# A nanobody against a PilZ domain protein

The target is a PilZ domain-containing protein from Succinivibrionaceae, possibly one domain of a longer chain. Its site combines largely nonpolar strands and loops with a charged rim.

Target sequence: MSGNKERRTFIRVELPIECRVILKGSVYDAKCLDLSATGMSLLLKNGSLAVGDSIQVISDDADDMPHIDAQAKVVRVIDPRSCKYGIKFEE

Starting nanobody (VHH): QVQLQESGGGLVQAGGSLRLSCAASGNIFGVVAMGWYRQAPGKEREFVAGILFGFTLYADSVKGRFTISRDNAKNTVYLQMNSLKPEDTAVYYCAAQKFGSEPLYWGQGTQVTVSS

Predicted structure:
């Protein structure tokens, strides 16, 4: 009943952040395209992911930027041709 | 359970300033986002300003006039509102969100009234 209103009312930051994705010990370069409390959209620069993959996302070192180091699950393939994925943070 | 308590609202003349506070208490571990929304009579609640993982974000209508900040030691966010206009009149609500969790926590709201 109130879920639509809560989704409309909260923060998503469109801040391109360079990051790394770790999947089963392999490291892939990626860019975070947007960020929320529950997840992010990723653009993977090499390799590919599948729905259900468990990954670690680590933001690259950057001055004055908060570090992100989180476990996540791939929940959506937004565009397989451009390697764009949606991920959900795991608590 | 996170409880949010706003304060600092009131009546102010156009051009004036107010500082709102939102103190968070309870089980606050994992709160990564805090922000301010407002709702004027007959209008939808709208985003004003927020902090997410340390990034600040502002609505276009308040950019340059309002400043959001956080005092982590007090678990409190502030909204410094300068150059206030009658259009800023609204109930201001504090909201918070935990890492990985969809539901928001809301405060009860504080009235800000800007007279011309």
């Amino acid at each position: 009943m109130s879920g639509n209103k809560e989704r409309r009312t909260f923060i998503r930051v469109e801040l391109p952040i360079e990051c790394r994705v770790i999947l089963k010990g392999s490291v892939y370069d990626a860019k975070c395209l947007d960020l929320s409390a529950t997840g992010m959209s990723l653009l993977l620069k090499n390799g590919s992911l599948a729905v259900g993959d468990s990954i670690q996302v680590i933001s690259d070192d950057a001055d004055d930027m908060p570090h992100i180091d989180a476990q996540a699950k791939v929940v959506r393939v937004i565009d397989p041709r451009s390697c764009k994925y949606g991920i959900k943070f795991e608590e | 359970q996170v409880q949010l308590q706003e304060s600092g609202g009131g009546l102010v003349q156009a051009g004036g300033s107010l500082r709102l506070s939102c103190a968070a208490s309870g089980n606050i571990f994992g709160v990564v986002a805090m922000g301010w929304y407002r709702q004027a009579p007959g209008k939808e609640r709208e985003f004003v300003a927020g902090i997410l993982f340390g990034f600040t974000l502002y609505a276009d209508s308040v950019k340059g006039r309002f400043t959001i900040s956080r005092d982590n030691a007090k678990n409190t966010v502030y909204l410094q509102m300068n150059s206030l206009k009658p259009e800023d009149t609204a109930v201001y609500y504090c909201a918070a969100q935990k890492f990985g969790s969809e539901p928001l926590y809301w405060g009860q709201g504080t009235q800000v009234t800007v007279s011309s």

All structures and outcomes here are computed predictions, not laboratory measurements. Numbering runs sequentially along each chain, without an antibody scheme.

Initially, the binder's Ala33, Tyr37, Ala95, Gln97 and Leu104 surround target Phe10. Its CDR2 loop lies around target Leu35, while CDR3 reaches target Phe89. Each candidate makes changes to the binder and is compared with the baseline, the best design so far.

## Around target Phe10, Leu35 and Phe89

What does F53Q/L104H do to the starting design?

Prediction: The candidate ranks far lower. In CDR2, Phe53 rests against target Leu35 and Phe89, whereas Gln53 only grazes Leu35 and Pro66. In CDR3, His104 keeps the leucine's contact with target Phe10. Both changes bring polarity to nonpolar surfaces, and the lost ring at 53 is a plausible cost.

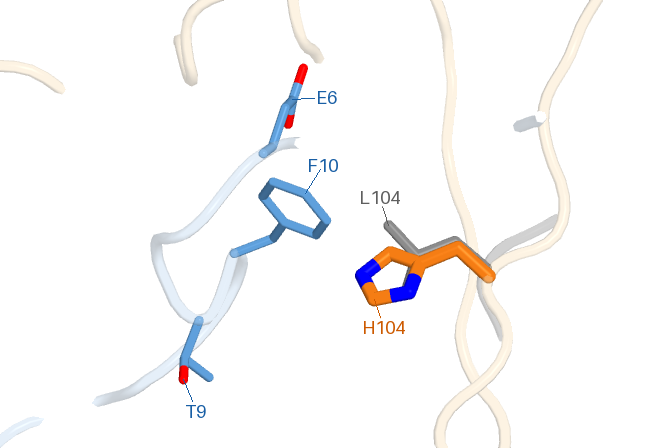
L104H near target Glu6, Thr9 and Phe10, with the old side chain gray, the new one orange and target residues blue. Only one of the repeated predictions is pictured each time, with dashes for its possible hydrogen bonds; the text follows the consensus of the predictions, so the two can differ.

How does G50I/F99N fare?

Prediction: It ranks lower. Ile50 in CDR2 gains packing on target Ile11, but binder Leu52 loses its own. Asn99 in CDR3 retains target Phe89 and gives up Ala70, and binder Tyr37 loses its hydrogen bond to the target's Phe10 backbone. An amide may suit this nonpolar patch poorly, though either change could be responsible.

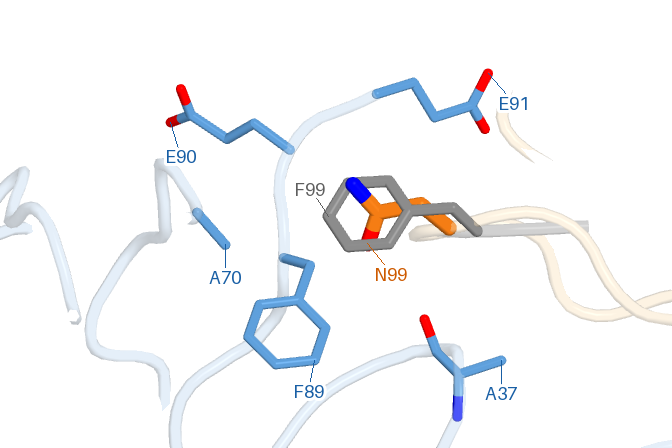
F99N beside target Ala70 and Phe89.

What happens with L52Y/A95I?

Prediction: This pair ranks far lower, and no reliable binding pose emerges. In the baseline, binder Leu52 nestles among target Ile11, Val13, Leu35, Ser36 and Ala37, while binder Ala95 meets target Phe10. Both replacements are larger, so crowding is possible at either spot.

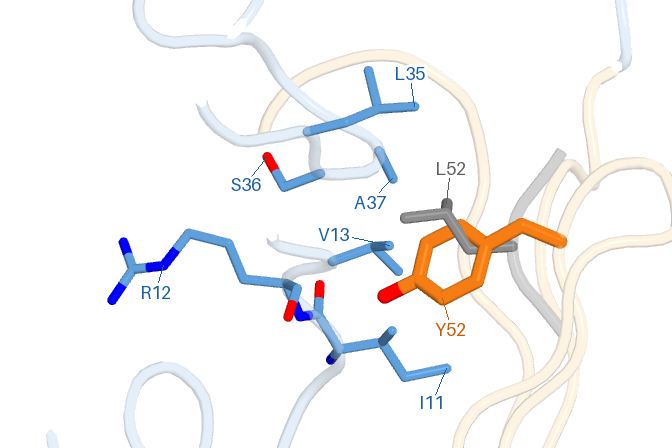
L52Y laid onto the baseline pose, among target Ile11, Val13, Leu35 and Ala37.

And with L52Y/G54S?

Prediction: Again the candidate ranks far lower, without a dependable pose. Gly54 in CDR2 only skims target Pro66, and serine could restrict the loop. The shared tyrosine is the likelier culprit, perhaps forcing a hydroxyl into a close nonpolar fit, but it is never tried alone.

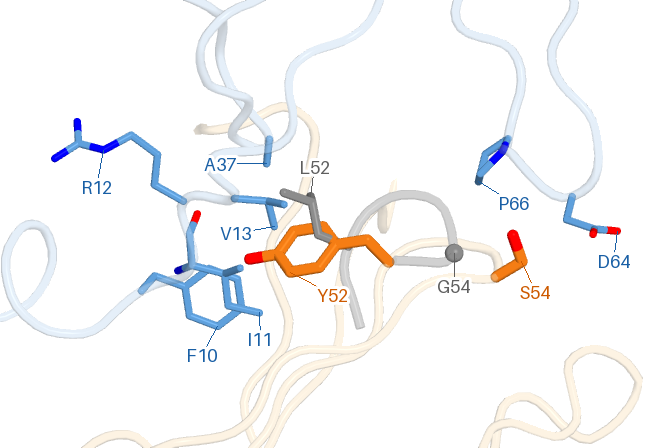
L52Y/G54S laid onto the baseline pose, near target Ile11, Val13, Ala37 and Pro66.

How does F99P/L104I compare?

Prediction: It ranks higher and becomes the baseline. Pro99 trades the phenylalanine's packing on target Ala70 and Phe89 for glancing contacts, while Ile104 stays on target Phe10. Meanwhile, binder Phe53 gains packing on target Ile68 and a backbone-to-backbone hydrogen bond with His67. A smaller residue at 99 may let CDR2 settle differently, although Ile104 could also contribute.

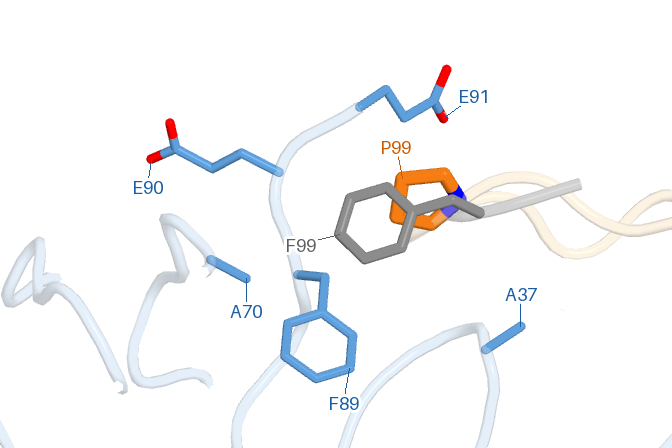
F99P near target Ala37, Ala70 and Phe89.

## CDR1 and the CDR2 loop

What follows from V32I/G35Q in CDR1?

Prediction: The design ranks far lower. Ile32 meets target Ala37 just as valine does. Gln35 reaches target Ile11, but binder Ala33 loses target Phe10, and binder Tyr37 loses its hydrogen bonds to the Thr9 and Phe10 backbone. A long side chain in place of glycine may wedge these surfaces apart.

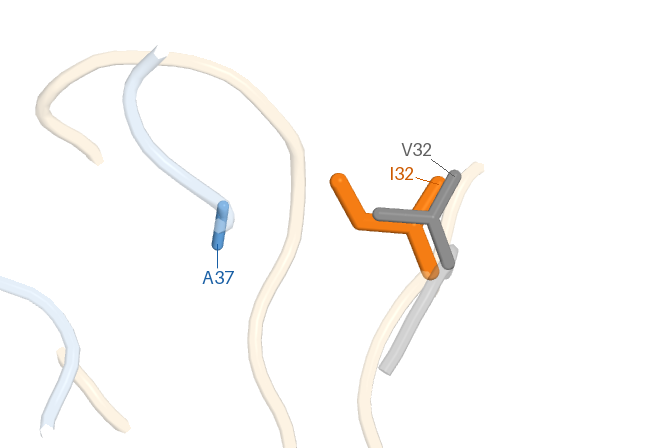
V32I beside target Ala37.

Where does F55Q/I104V land?

Prediction: It ranks lower. Phe55 in CDR2 covers target Val13, Leu15, Asp64, Met65 and Pro66. Of these, Gln55 keeps only Leu15, while adding a hydrogen bond to His67. The shorter Val104 still meets target Phe10. The new bond may not repay the lost nonpolar coverage.

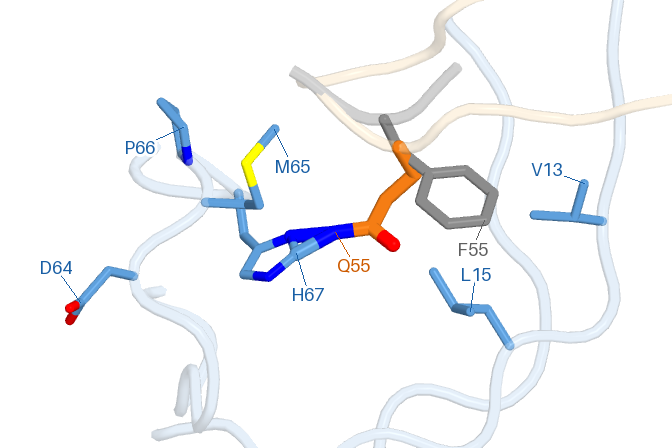
F55Q near target Leu15, Met65, Pro66 and His67.

What about F53P/F55L?

Prediction: The candidate ranks far lower, and its pose is uncertain. Proline removes the ring at 53 that spans target Leu35, Pro66, Ile68 and Phe89. It also constrains the backbone and lacks an amide hydrogen, which could disrupt the bond to target His67. Leu55 is smaller than phenylalanine but remains nonpolar.

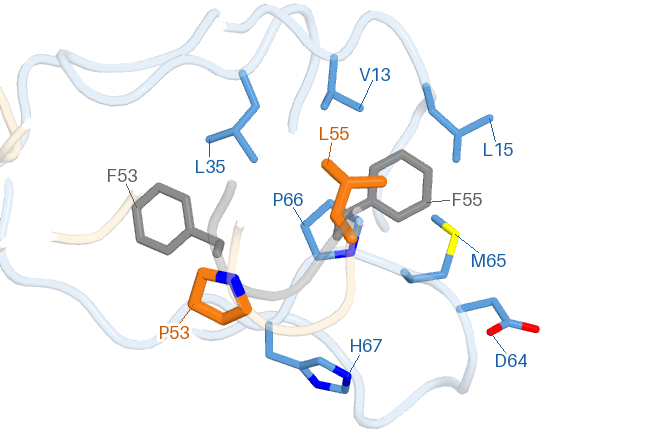
F53P/F55L laid onto the baseline pose, near target Leu35, Met65, Pro66 and His67.

How does L52F/P99A do?

Prediction: It ranks lower. Phe52 exchanges target Ile11 for Val13, which binder Phe55 loses, and binder Tyr37 drops its bond to the target's Thr9 backbone. Ala99 makes the same faint contacts as proline. The small rearrangement or a looser CDR3 could be responsible, but the contacts do not settle it.

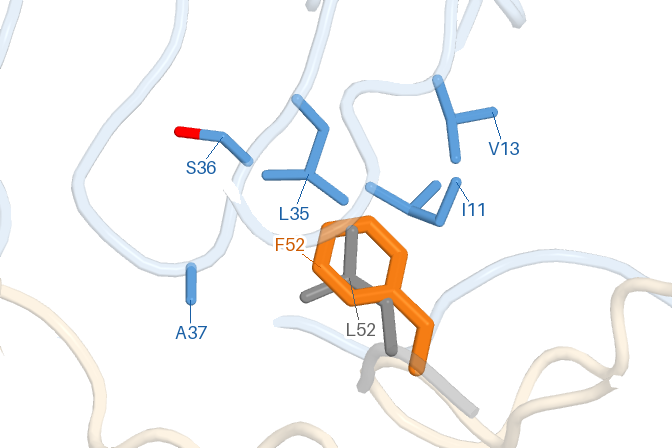
L52F among target Ile11, Val13, Leu35 and Ala37.

## The Val13 patch and the charged rim

What does F55L/P103E bring?

Prediction: This candidate ranks higher and is the new baseline. Leu55 keeps target Val13, Met65 and Pro66 while releasing Leu15 and Asp64. In CDR3, Pro103 has no steady contact, whereas Glu103 brushes the oppositely charged target Arg7. Binder Arg45 gains a salt bridge, and Trp106 a hydrogen bond, to target Glu6. Either change may help, and leucine's acceptance here points to Pro53 as the problem in F53P/F55L.

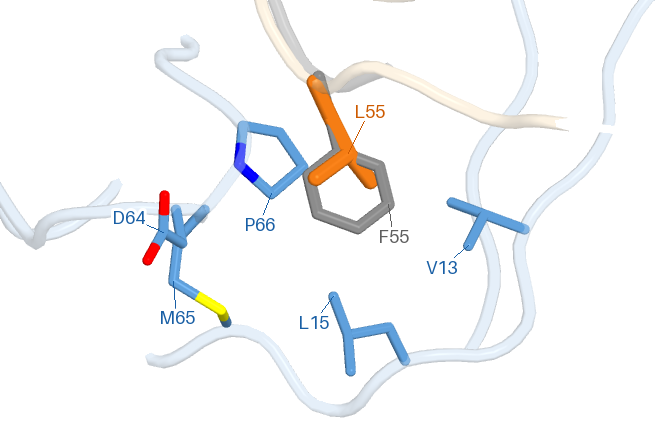
F55L near target Val13, Leu15, Met65 and Pro66.

Does V31I/E102D shift the ranking?

Prediction: It ranks about the same, so the baseline stays. Neither residue at 31 in CDR1 steadily touches the target. In CDR3, Glu102 skims target Glu6, Arg7, Arg8 and Thr38, while the shorter Asp102 skims only Thr38. Binder Trp106 also loses its bond to Glu6, suggesting these rim contacts matter little.

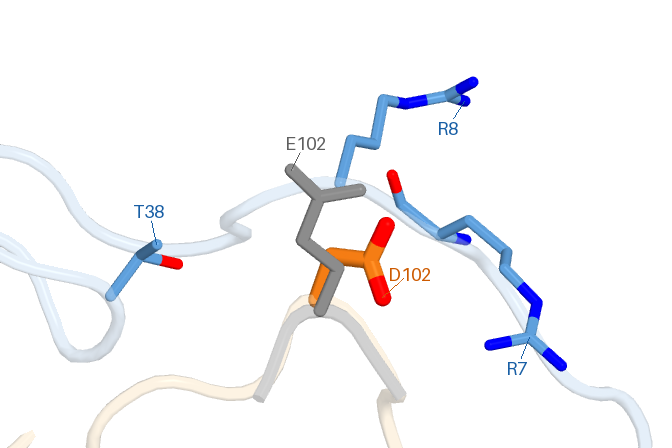
E102D near target Arg7, Arg8 and Thr38.

What comes of A33T/F53Y?

Prediction: The pair ranks lower. Tyr53 preserves the phenylalanine's packing and backbone bond. Thr33 in CDR1, however, loses alanine's contact with target Phe10, and the binder's bonds to target Glu6 disappear. A branched, polar residue may fit poorly beside Phe10, though a cost from the tyrosine hydroxyl remains possible.

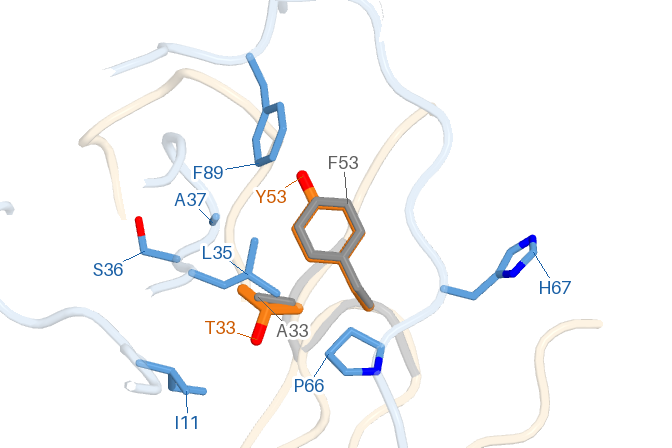
A33T/F53Y near target Ile11, Leu35, Pro66 and Phe89.

How does M34E/L57M compare?

Prediction: Its rank is essentially unchanged, and it is not kept. Glu34 in CDR1, like the methionine, hardly meets the target. The flexible Met57 in CDR2 keeps leucine's contact with target Val13 and adds Ile11, with no net benefit for the pair.

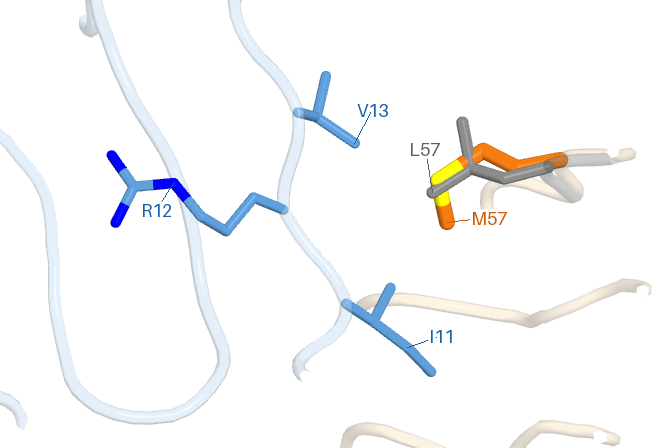
L57M beside target Ile11 and Val13.

## Either side of target Ala37

What is the effect of I28T/P99I?

Prediction: It ranks higher and takes over as the baseline. Position 28 in CDR1 has no steady target contact before or after. Ile99 packs against target Phe89, which proline only brushes, so a medium-sized nonpolar side chain plausibly fits this spot well. Thr28 could still act indirectly. The gain comes despite losing the bonds to target Glu6.

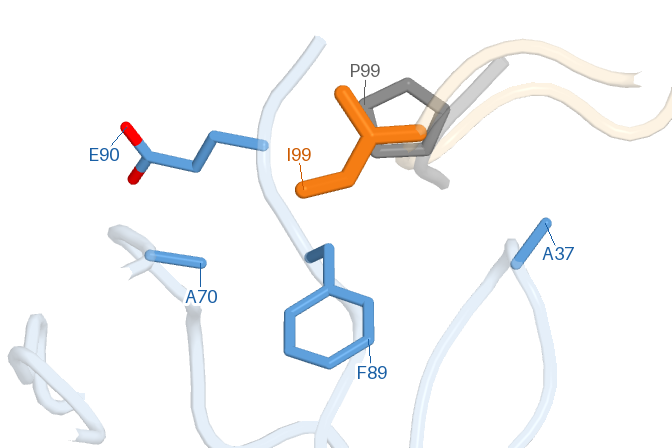
P99I near target Ala37, Ala70 and Phe89.

What happens to CDR3 with G100N/S101E?

Prediction: The candidate ranks far lower. Asn100 keeps glycine's backbone bond to target Ala37, loses its bond to Lys88, and adds packing on Lys88 and Phe89 plus a bond to the Phe89 backbone. Ser101 only grazes target Glu91, whereas Glu101 puts a like charge beside it. Repulsion, or strain from replacing glycine, may outweigh the added contacts.

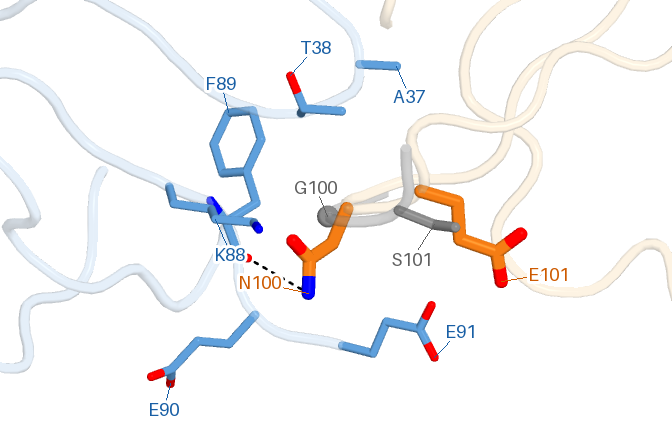
G100N/S101E near target Ala37, Lys88, Phe89 and Glu91.

Where does G35S/L52F rank?

Prediction: It ranks roughly level, and the baseline stands. Ser35 skims target Ile11 as glycine does. Phe52 keeps leucine's contacts and adds target Val13, but binder Leu55 loses Val13, Phe53 loses target Ile68, and Tyr37 loses target Phe10. Phenylalanine seems to redistribute packing without improving it.

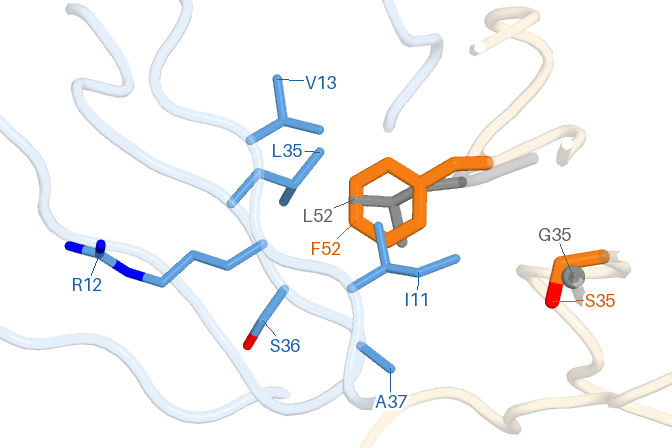
G35S/L52F near target Ile11, Val13, Leu35 and Ser36.

## What the predictions favor

The best design carries I28T/F55L/P99I/P103E/L104I. It ranks far higher than the start, with a confidently predicted interface.

Final sequence: QVQLQESGGGLVQAGGSLRLSCAASGNTFGVVAMGWYRQAPGKEREFVAGILFGLTLYADSVKGRFTISRDNAKNTVYLQMNSLKPEDTAVYYCAAQKIGSEEIYWGQGTQVTVSS

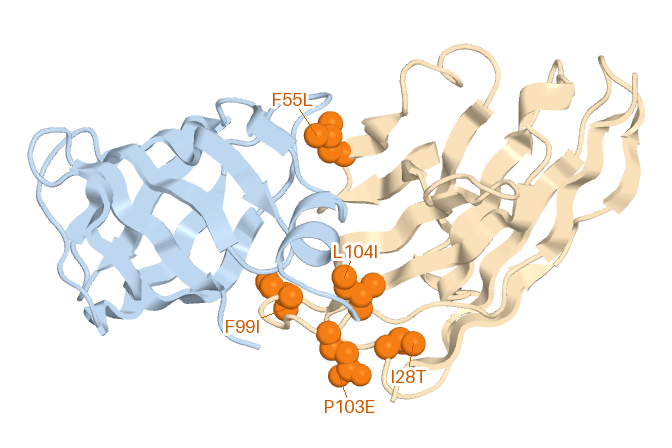
The final complex, with the target pale blue, the binder pale orange and side chains that differ from the start as orange spheres.

Because the changes come in pairs, individual preferences are inferences. The predictions favor enclosing target Phe10 with binder Ala33, Tyr37, Ala95, Gln97 and Ile104, while keeping positions 33, 35 and 95 small.

In CDR2, they favor Leu52 against target Ile11 and Leu35, Phe53 across target Leu35, Pro66, Ile68 and Phe89 with its backbone bonded to His67, and nonpolar residues at 55 and 57 over target Val13. In CDR3, they favor Ile99 on target Phe89 and Gly100 bonded to target Ala37 and Lys88. Binder Glu102 forms a salt bridge with target Arg7 in the final model, though rim contacts appear more negotiable.

The predictions argue against tyrosine at binder position 52, losing the ring at 53, polar replacements at 55, 99 or 104, and a negative charge at 101 beside target Glu91.